User: The target is citrate synthase from the Bacteroidota/Chlorobiota group, possibly a single domain of it: MASSVPSDTSVLFETDHGSVERTTQGRVRLRFGGTSWILASSDVPGLRDTTRSLASEVYHCERDCRWQLRVDGHPTVVLDSDEVLRLDALLDGAVTMLELDAILDGASISRPVVA

The starting binder is a nanobody: EVQLVESGGGLVQPGGSLRLSCAASGFTFSSYGMSWVRQAPGKGLEWIGRIDTSGSTDYNPSLESLVTISRDNSKNTLYLQMNSLRAEDTATYYCARVLDSYSPPYYIIMMDVWGQGTTVTVSS

Folding the sequences together gives this model.
């Protein structure tokens, strides 16, 4: 392990239908439905909030609705109702783990040094 | 009864062109954006593009050079022109009515009504 940048991959959250893993430098890899996106970890809460709004609309659509989702710089995806709900659950878990990591890092960084 | 019916699919040779049609009925066609989506055998749905009520189009970047979406509001008909077809373009092609769309940072198109699809086979 002398010549290349090592991988800092770690799983934040996963389900039977996808995963969110830390990569490097504040980024995550989101995998779901055969799709893989690299996102800034700071963008994950906004994506969760948007997906949660879609998830609430699933219950209002009495037909076989589909949602095309496009995030700049990524291939587009088309989701059915089940996939919207699964993505919402995955992102909610990932946000929870990101928030936990931030609390633990802040506590470590901000722990007072008493003289 | 809101309906969308695709037509124009069939067998075409590689390098060929094909124009698909989608006949709309049961709603005010000119008041809705419309979209095309395809599904290759054993694959998920792939969004092709959309056209809004003003005729402005927006395409999946991976397909933009191969396709053109147009509409004729006087005939309640949506069109998909495909050129330079390849075996990988073999799929069932669906038209869909756009119910809603959302702006940055995440562009979202909600499609609530779908046709039955028309099958395009690209084979020698």
């Amino acid at each position: 392990m002398a010549s290349s940048v090592p991988s800092d991959t770690s799983v934040l959250f996963e389900t039977d239908h996808g995963s969110v893993e830390r990569t490097t430098q504040g980024r995550v890899r989101l995998r779901f439905g055969g799709t893989s996106w690299i996102l800034a970890s700071s963008d994950v809460p906004g994506l969760r909030d948007t997906t949660r709004s879609l998830a609430s609309e699933v219950y209002h659509c009495e037909r076989d609705c589909r949602w095309q989702l496009r995030v700049d710089g990524h291939p587009t995806v088309v989701l059915d109702s089940d996939e919207v709900l699964r993505l919402d659950a995955l992102l909610d878990g990932a946000v929870t783990m990101l928030e936990l990591d931030a609390i633990l890092d802040g506590a470590s960084i901000s722990r007072p040094v008493v003289a | 009864e809101v309906q969308l019916v695709e037509s124009g699919g069939g067998l075409v040779q590689p390098g060929g062109s094909l124009r698909l049609s989608c006949a709309a009925s049961g709603f005010t066609f000119s008041s809705y954006g419309m979209s095309w989506v395809r599904q290759a055998p054993g694959k998920g749905l792939e969004w092709i593009g959309r056209i809004d009520t003003s005729g402005s189009t927006d395409y999946n970047p991976s397909l933009e050079s191969l396709v053109t979406i147009s509409r004729d509001n006087s005939k309640n008909t949506l069109y998909l022109q495909m050129n330079s077809l390849r075996a990988e373009d073999t799929a069932t092609y669906y038209c869909a009515r756009v119910l809603d769309s959302y702006s940055p940072p995440y562009y979202i198109i909600m499609m609530d009504v779908w046709g039955q699809g028309t099958t395009v086979t690209v084979s020698s």

Where do they meet?

Expert: With each chain numbered sequentially, not by an antibody scheme, the binder's CDR3 runs along a target strand. Binder Y107, I109 and M111 form backbone hydrogen bonds with target R70, Q68 and R66, respectively. Neighboring CDR3 side chains reach the target's helical surface around L47, T50 and L54, while CDR2 and the framework add further contacts. All structures and binding effects here are computed, and only experiments could confirm them.

User: What does Y102G do in the first round?

Expert: Y102, in CDR3, only grazes target L54 and E57. Predicted binding is much weaker with glycine, and the binder cannot be placed reliably. Such light contacts hardly explain this, though glycine may make the loop too flexible.

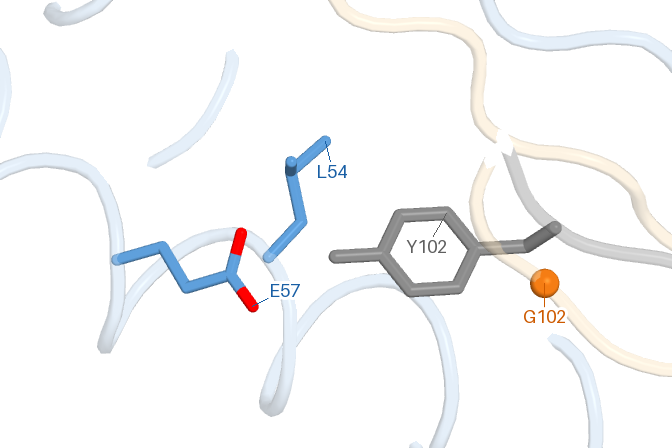
Y102G is shown near target L54 and E57, with the old side chain gray, the new one orange and target residues blue. Here and below, any dashes link polar atoms that lie close in one sampled model; the text counts only contacts that most of the models share.

User: And M110G?

Expert: M110, also in CDR3, rests against target C61 and W67. The mutation is predicted to be very damaging, leaving no dependable binding mode. Glycine probably removes hydrophobic contact and loosens the segment that pairs with the target strand.

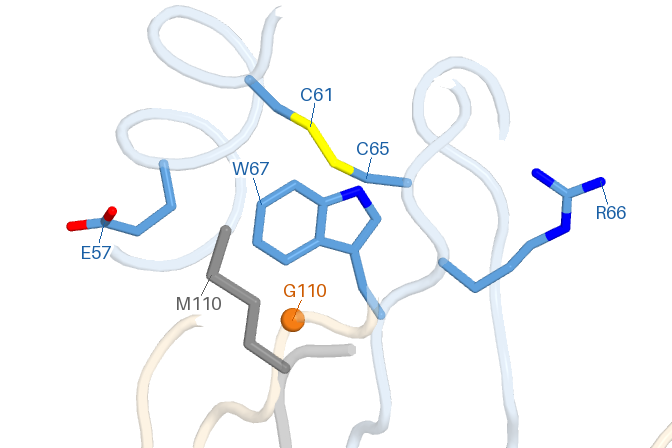
M110G is shown with target E57, C61, C65, R66 and W67.

User: What about D58N+Y106G+Y107E?

Expert: D58, in CDR2, forms a salt bridge with target R70, which binder Y107 also leans against. In CDR3, Y106 touches target G46, L47, T50 and V71 and hydrogen-bonds to the backbone of D43 and L47. This variant is predicted to bind far worse. No convincing complex emerges, perhaps because a charge and two rings go at once, but their effects cannot be separated.

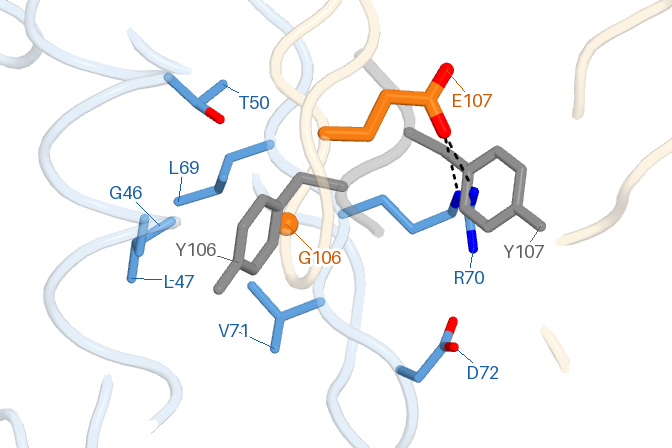
Y106G+Y107E is shown with target residues including L47, T50, R70 and V71.

User: How does M111P fare?

Expert: M111 pairs with the backbone of target R66 and lies against R66 and Q68. Predicted binding is sharply reduced, with no reliable placement. Proline lacks an amide hydrogen and restricts the backbone, so it likely disrupts the strand pairing.

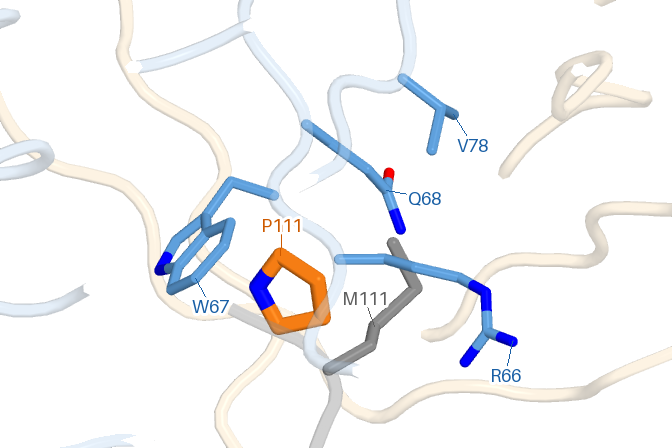
M111P is shown with target R66, W67, Q68 and V78.

User: What happens with D58Y?

Expert: This replaces the acid facing target R70 with an aromatic ring. It is predicted to be highly damaging, and the binding geometry becomes uncertain. Either the lost charge or the added bulk could be responsible.

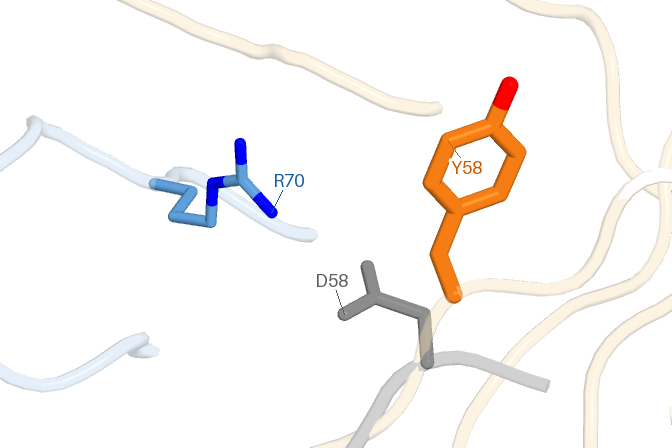
D58Y is shown beside target R70.

User: And D58T?

Expert: The partner of target R70 now becomes small and neutral. Predicted binding is again far weaker, without a trustworthy complex. Since threonine is close to aspartate in size, the missing charge is the likelier cause.

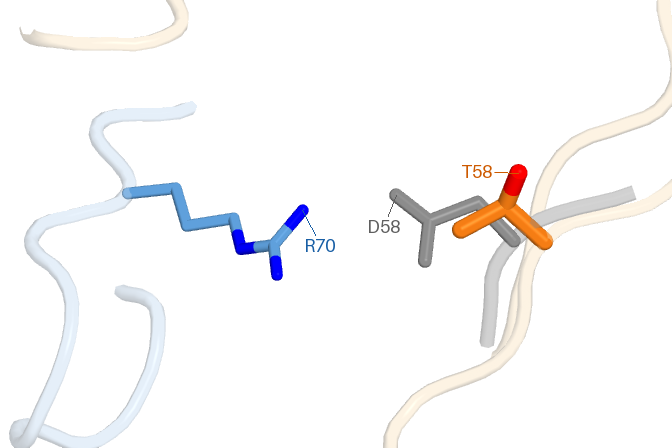
D58T is shown beside target R70.

User: What about Y59E, next door?

Expert: Y59, in CDR2, just brushes target R70. The mutant is predicted to bind much worse and has no clear placement. The contacts do not explain why, although the ring may support the nanobody's own structure.

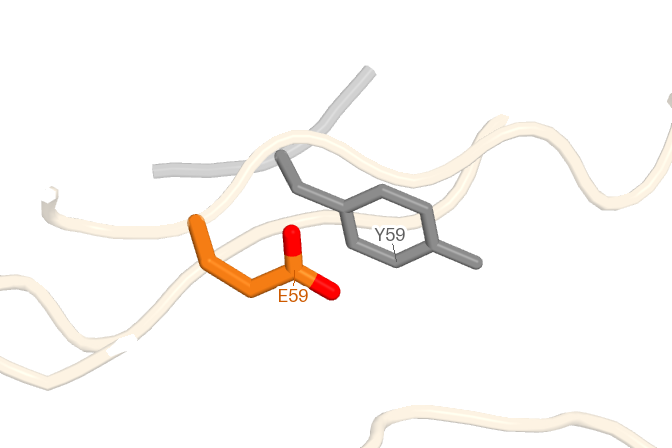
Y59E is shown with no target residue close enough to draw.

User: What does D58S+Y106M+I108W do?

Expert: D58 pairs with target R70, Y106 covers the target patch around L47, and I108, in CDR3, touches target T50, L54 and L69. Predicted binding is reduced. W108 reaches widely, adding target T51, W67, Q68, L79, V84 and L87, with a hydrogen bond to T51, but S58 and M106 make no lasting contact. Binder Y107 also shifts its packing from target R70 to L47. The losses may outweigh the gains, though tryptophan's own effect is not isolated.

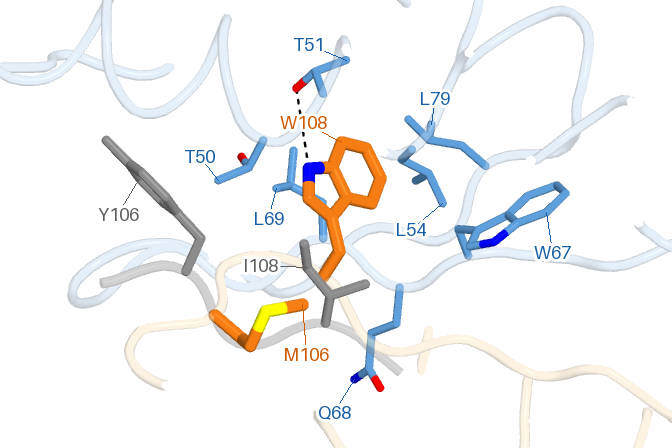
Y106M+I108W is shown with target residues including T50, T51, L54 and W67.

User: And Y59W+Y102S+Y107S?

Expert: Y59 lightly touches target R70, Y102 skims target L54 and E57, and Y107 lies along target R70. The combination is predicted to be severely damaging, with no credible complex. Losing the CDR3 rings may unsettle the loop, but no single mutation can be blamed.

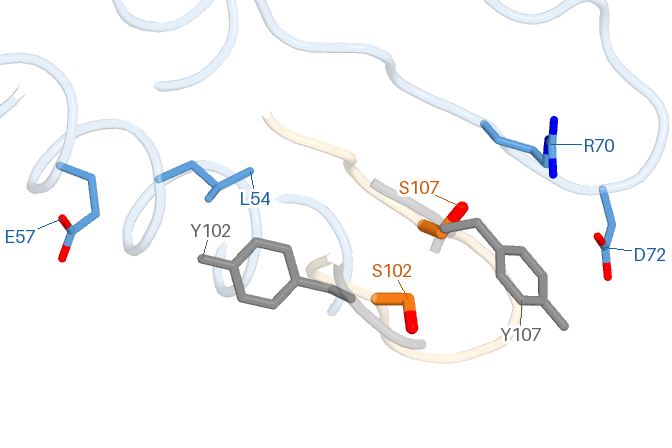
Y102S+Y107S is shown with target L54, E57, R70 and D72.

User: What about I108V?

Expert: In the starting sequence, still the best design so far, I108 meets target T50, L54 and L69. Predicted binding is improved, and I108V is carried forward. Valine touches target L54 and W67. It keeps a branched, hydrophobic shape suited to strands, and its smaller size may fit more easily between the target's helix and strand.

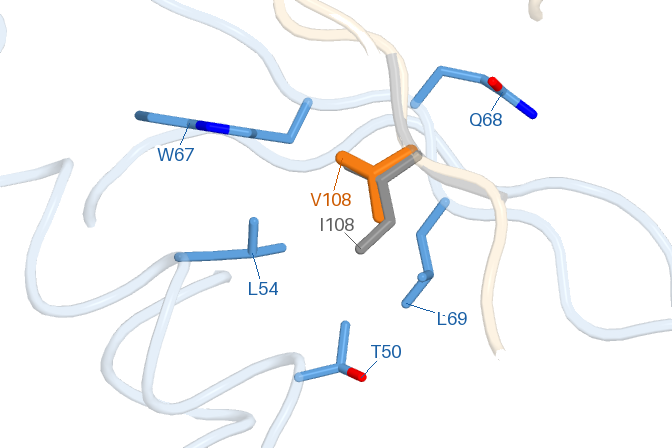
I108V is shown with target T50, L54, W67, Q68 and L69.

User: What does adding I109E do?

Expert: I109 both rests against target Q68 and pairs with its backbone. The new design is predicted to bind better, so I109E stays too. Glutamate keeps the backbone hydrogen bond without the packing and gains no salt bridge. A bulky hydrophobic group may simply be a poor neighbor for the polar Q68.

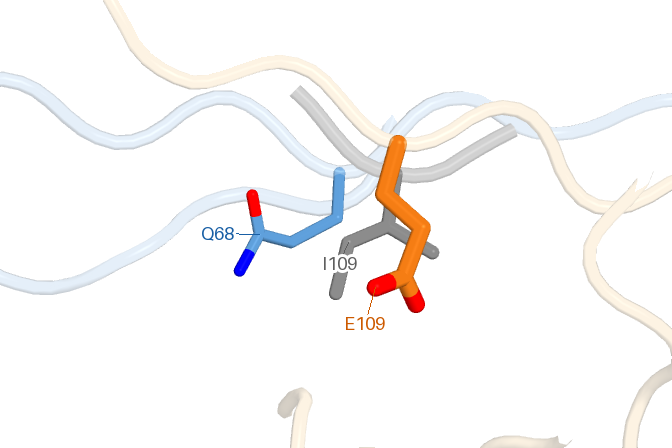
I109E is shown beside target Q68.

User: And S54G+P104S+Y106H on top of that?

Expert: Binder S54, in CDR2, and P104, in CDR3, have no persistent target contact. Y106 touches target G46, L47, T50 and V71 and bonds to the D43 backbone. Predicted binding is stronger, making this the best design so far. H106 stays against target L47, T50 and V71 and gains a hydrogen bond to T50, while G54 and S104 still lack stable contacts. A compact polar ring may suit this patch, but the gain belongs to the three mutations together.

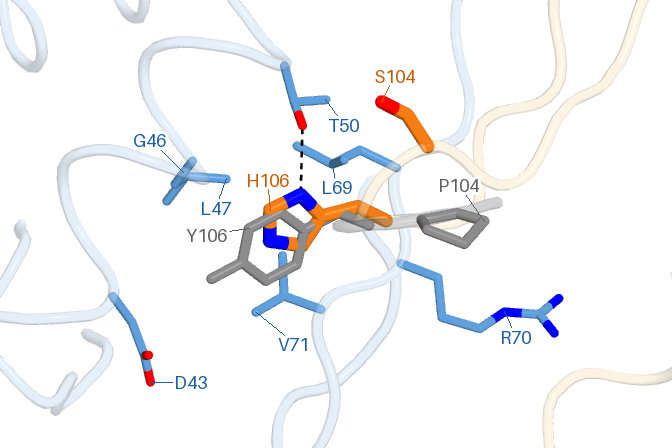
P104S+Y106H is shown with target residues including D43, L47, T50 and V71.

User: How does E109A compare?

Expert: E109 holds target Q68 through its backbone alone. Alanine is predicted to be tolerated, with binding about the same, so glutamate stays. The backbone bond survives, although some contacts shift elsewhere. This suggests that the negative charge is dispensable here.

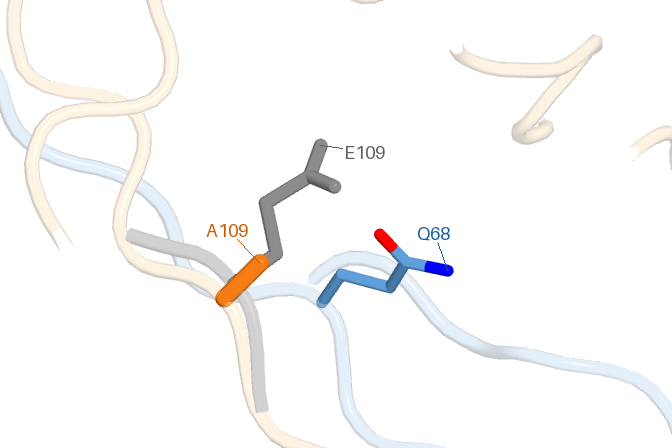
E109A is shown beside target Q68.

User: What about D58E?

Expert: D58 still forms its salt bridge with target R70. Predicted binding is essentially unchanged, and aspartate is retained. Glutamate preserves the bridge, though binder W114 loses its hydrogen bond to the target D64 backbone. Charge appears to matter more than exact length at position 58.

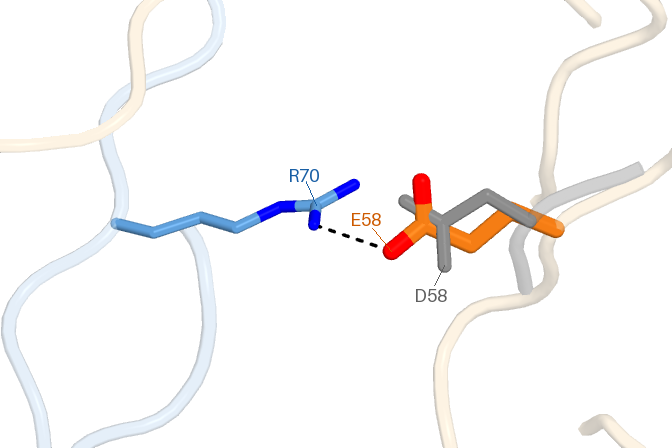
D58E is shown beside target R70.

User: And E109Y?

Expert: E109 pairs with the backbone of target Q68. With tyrosine, predicted binding is far weaker than for the best design so far. Y109 keeps that bond and presses against Q68, while binder M110 loses target C61 and W114 loses its bond to target D64. Alanine shows those same losses, so bulk beside Q68 is the more plausible problem, which also fits the isoleucine result.

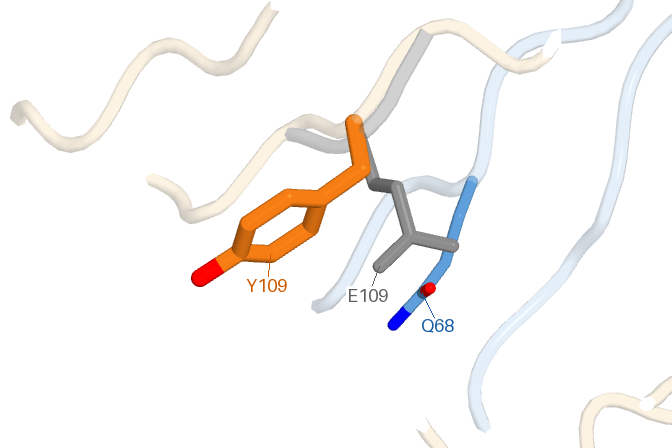
E109Y is shown beside target Q68.

User: What does H106R do?

Expert: H106 sits against target L47, T50 and V71 and hydrogen-bonds to T50. Arginine is predicted to be very damaging. It keeps target L47 and reaches the D43 backbone but gives up T50 and V71. A long, flexible, charged side chain probably covers this patch less well than a ring.

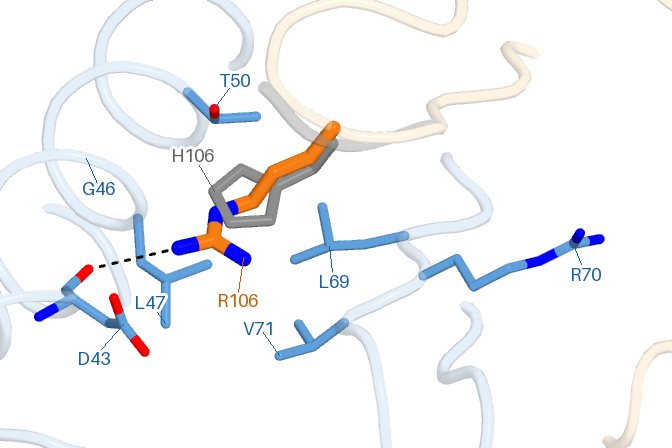
H106R is shown with target residues including D43, L47, T50 and V71.

User: And D112Y?

Expert: D112, in CDR3, lies against target R63 and forms a salt bridge with it. Predicted binding is greatly reduced, and no reliable complex remains. Losing the acid likely breaks the bridge and may leave repulsion between target R63 and nearby binder R97 unbalanced.

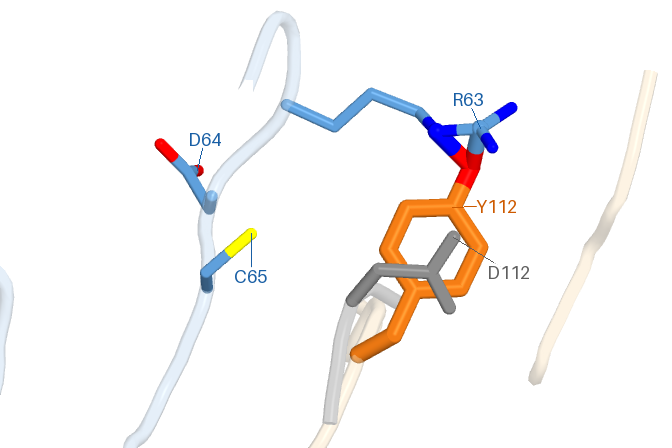
D112Y is shown with target R63, D64 and C65.

User: Which design is best overall?

Expert: It is the one carrying S54G+P104S+Y106H+I108V+I109E: EVQLVESGGGLVQPGGSLRLSCAASGFTFSSYGMSWVRQAPGKGLEWIGRIDTGGSTDYNPSLESLVTISRDNSKNTLYLQMNSLRAEDTATYYCARVLDSYSSPHYVEMMDVWGQGTTVTVSS

It is predicted to bind far better than the start, with a confidently modelled interface.

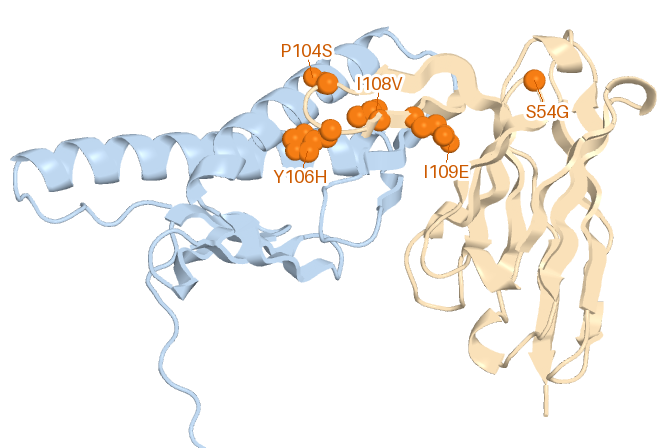
The final complex is shown with the target pale blue, the binder pale orange and side chains that differ from the start as orange spheres.

User: What does this target want from a binder?

Expert: The predictions favor a CDR3 whose backbone at 107, 109 and 111 pairs with target R70, Q68 and R66, flanked by framework contacts from L45, W47 and W114. They favor acids at binder 58 and 112, facing target R70 and R63, and a ring such as histidine at 106, against target L47, T50 and V71. Compact valine suits binder 108 beside target L54, methionine suits 110 beside target C61 and W67, and either glutamate or alanine serves at 109.

They also favor keeping binder Y59 and Y102, the latter hydrogen-bonding to target E57 in the final model. They argue against neutral residues at binder 58, glycine at 102 or 110, arginine at 106, bulky hydrophobic or aromatic groups at 109, proline at 111 and tyrosine at 112.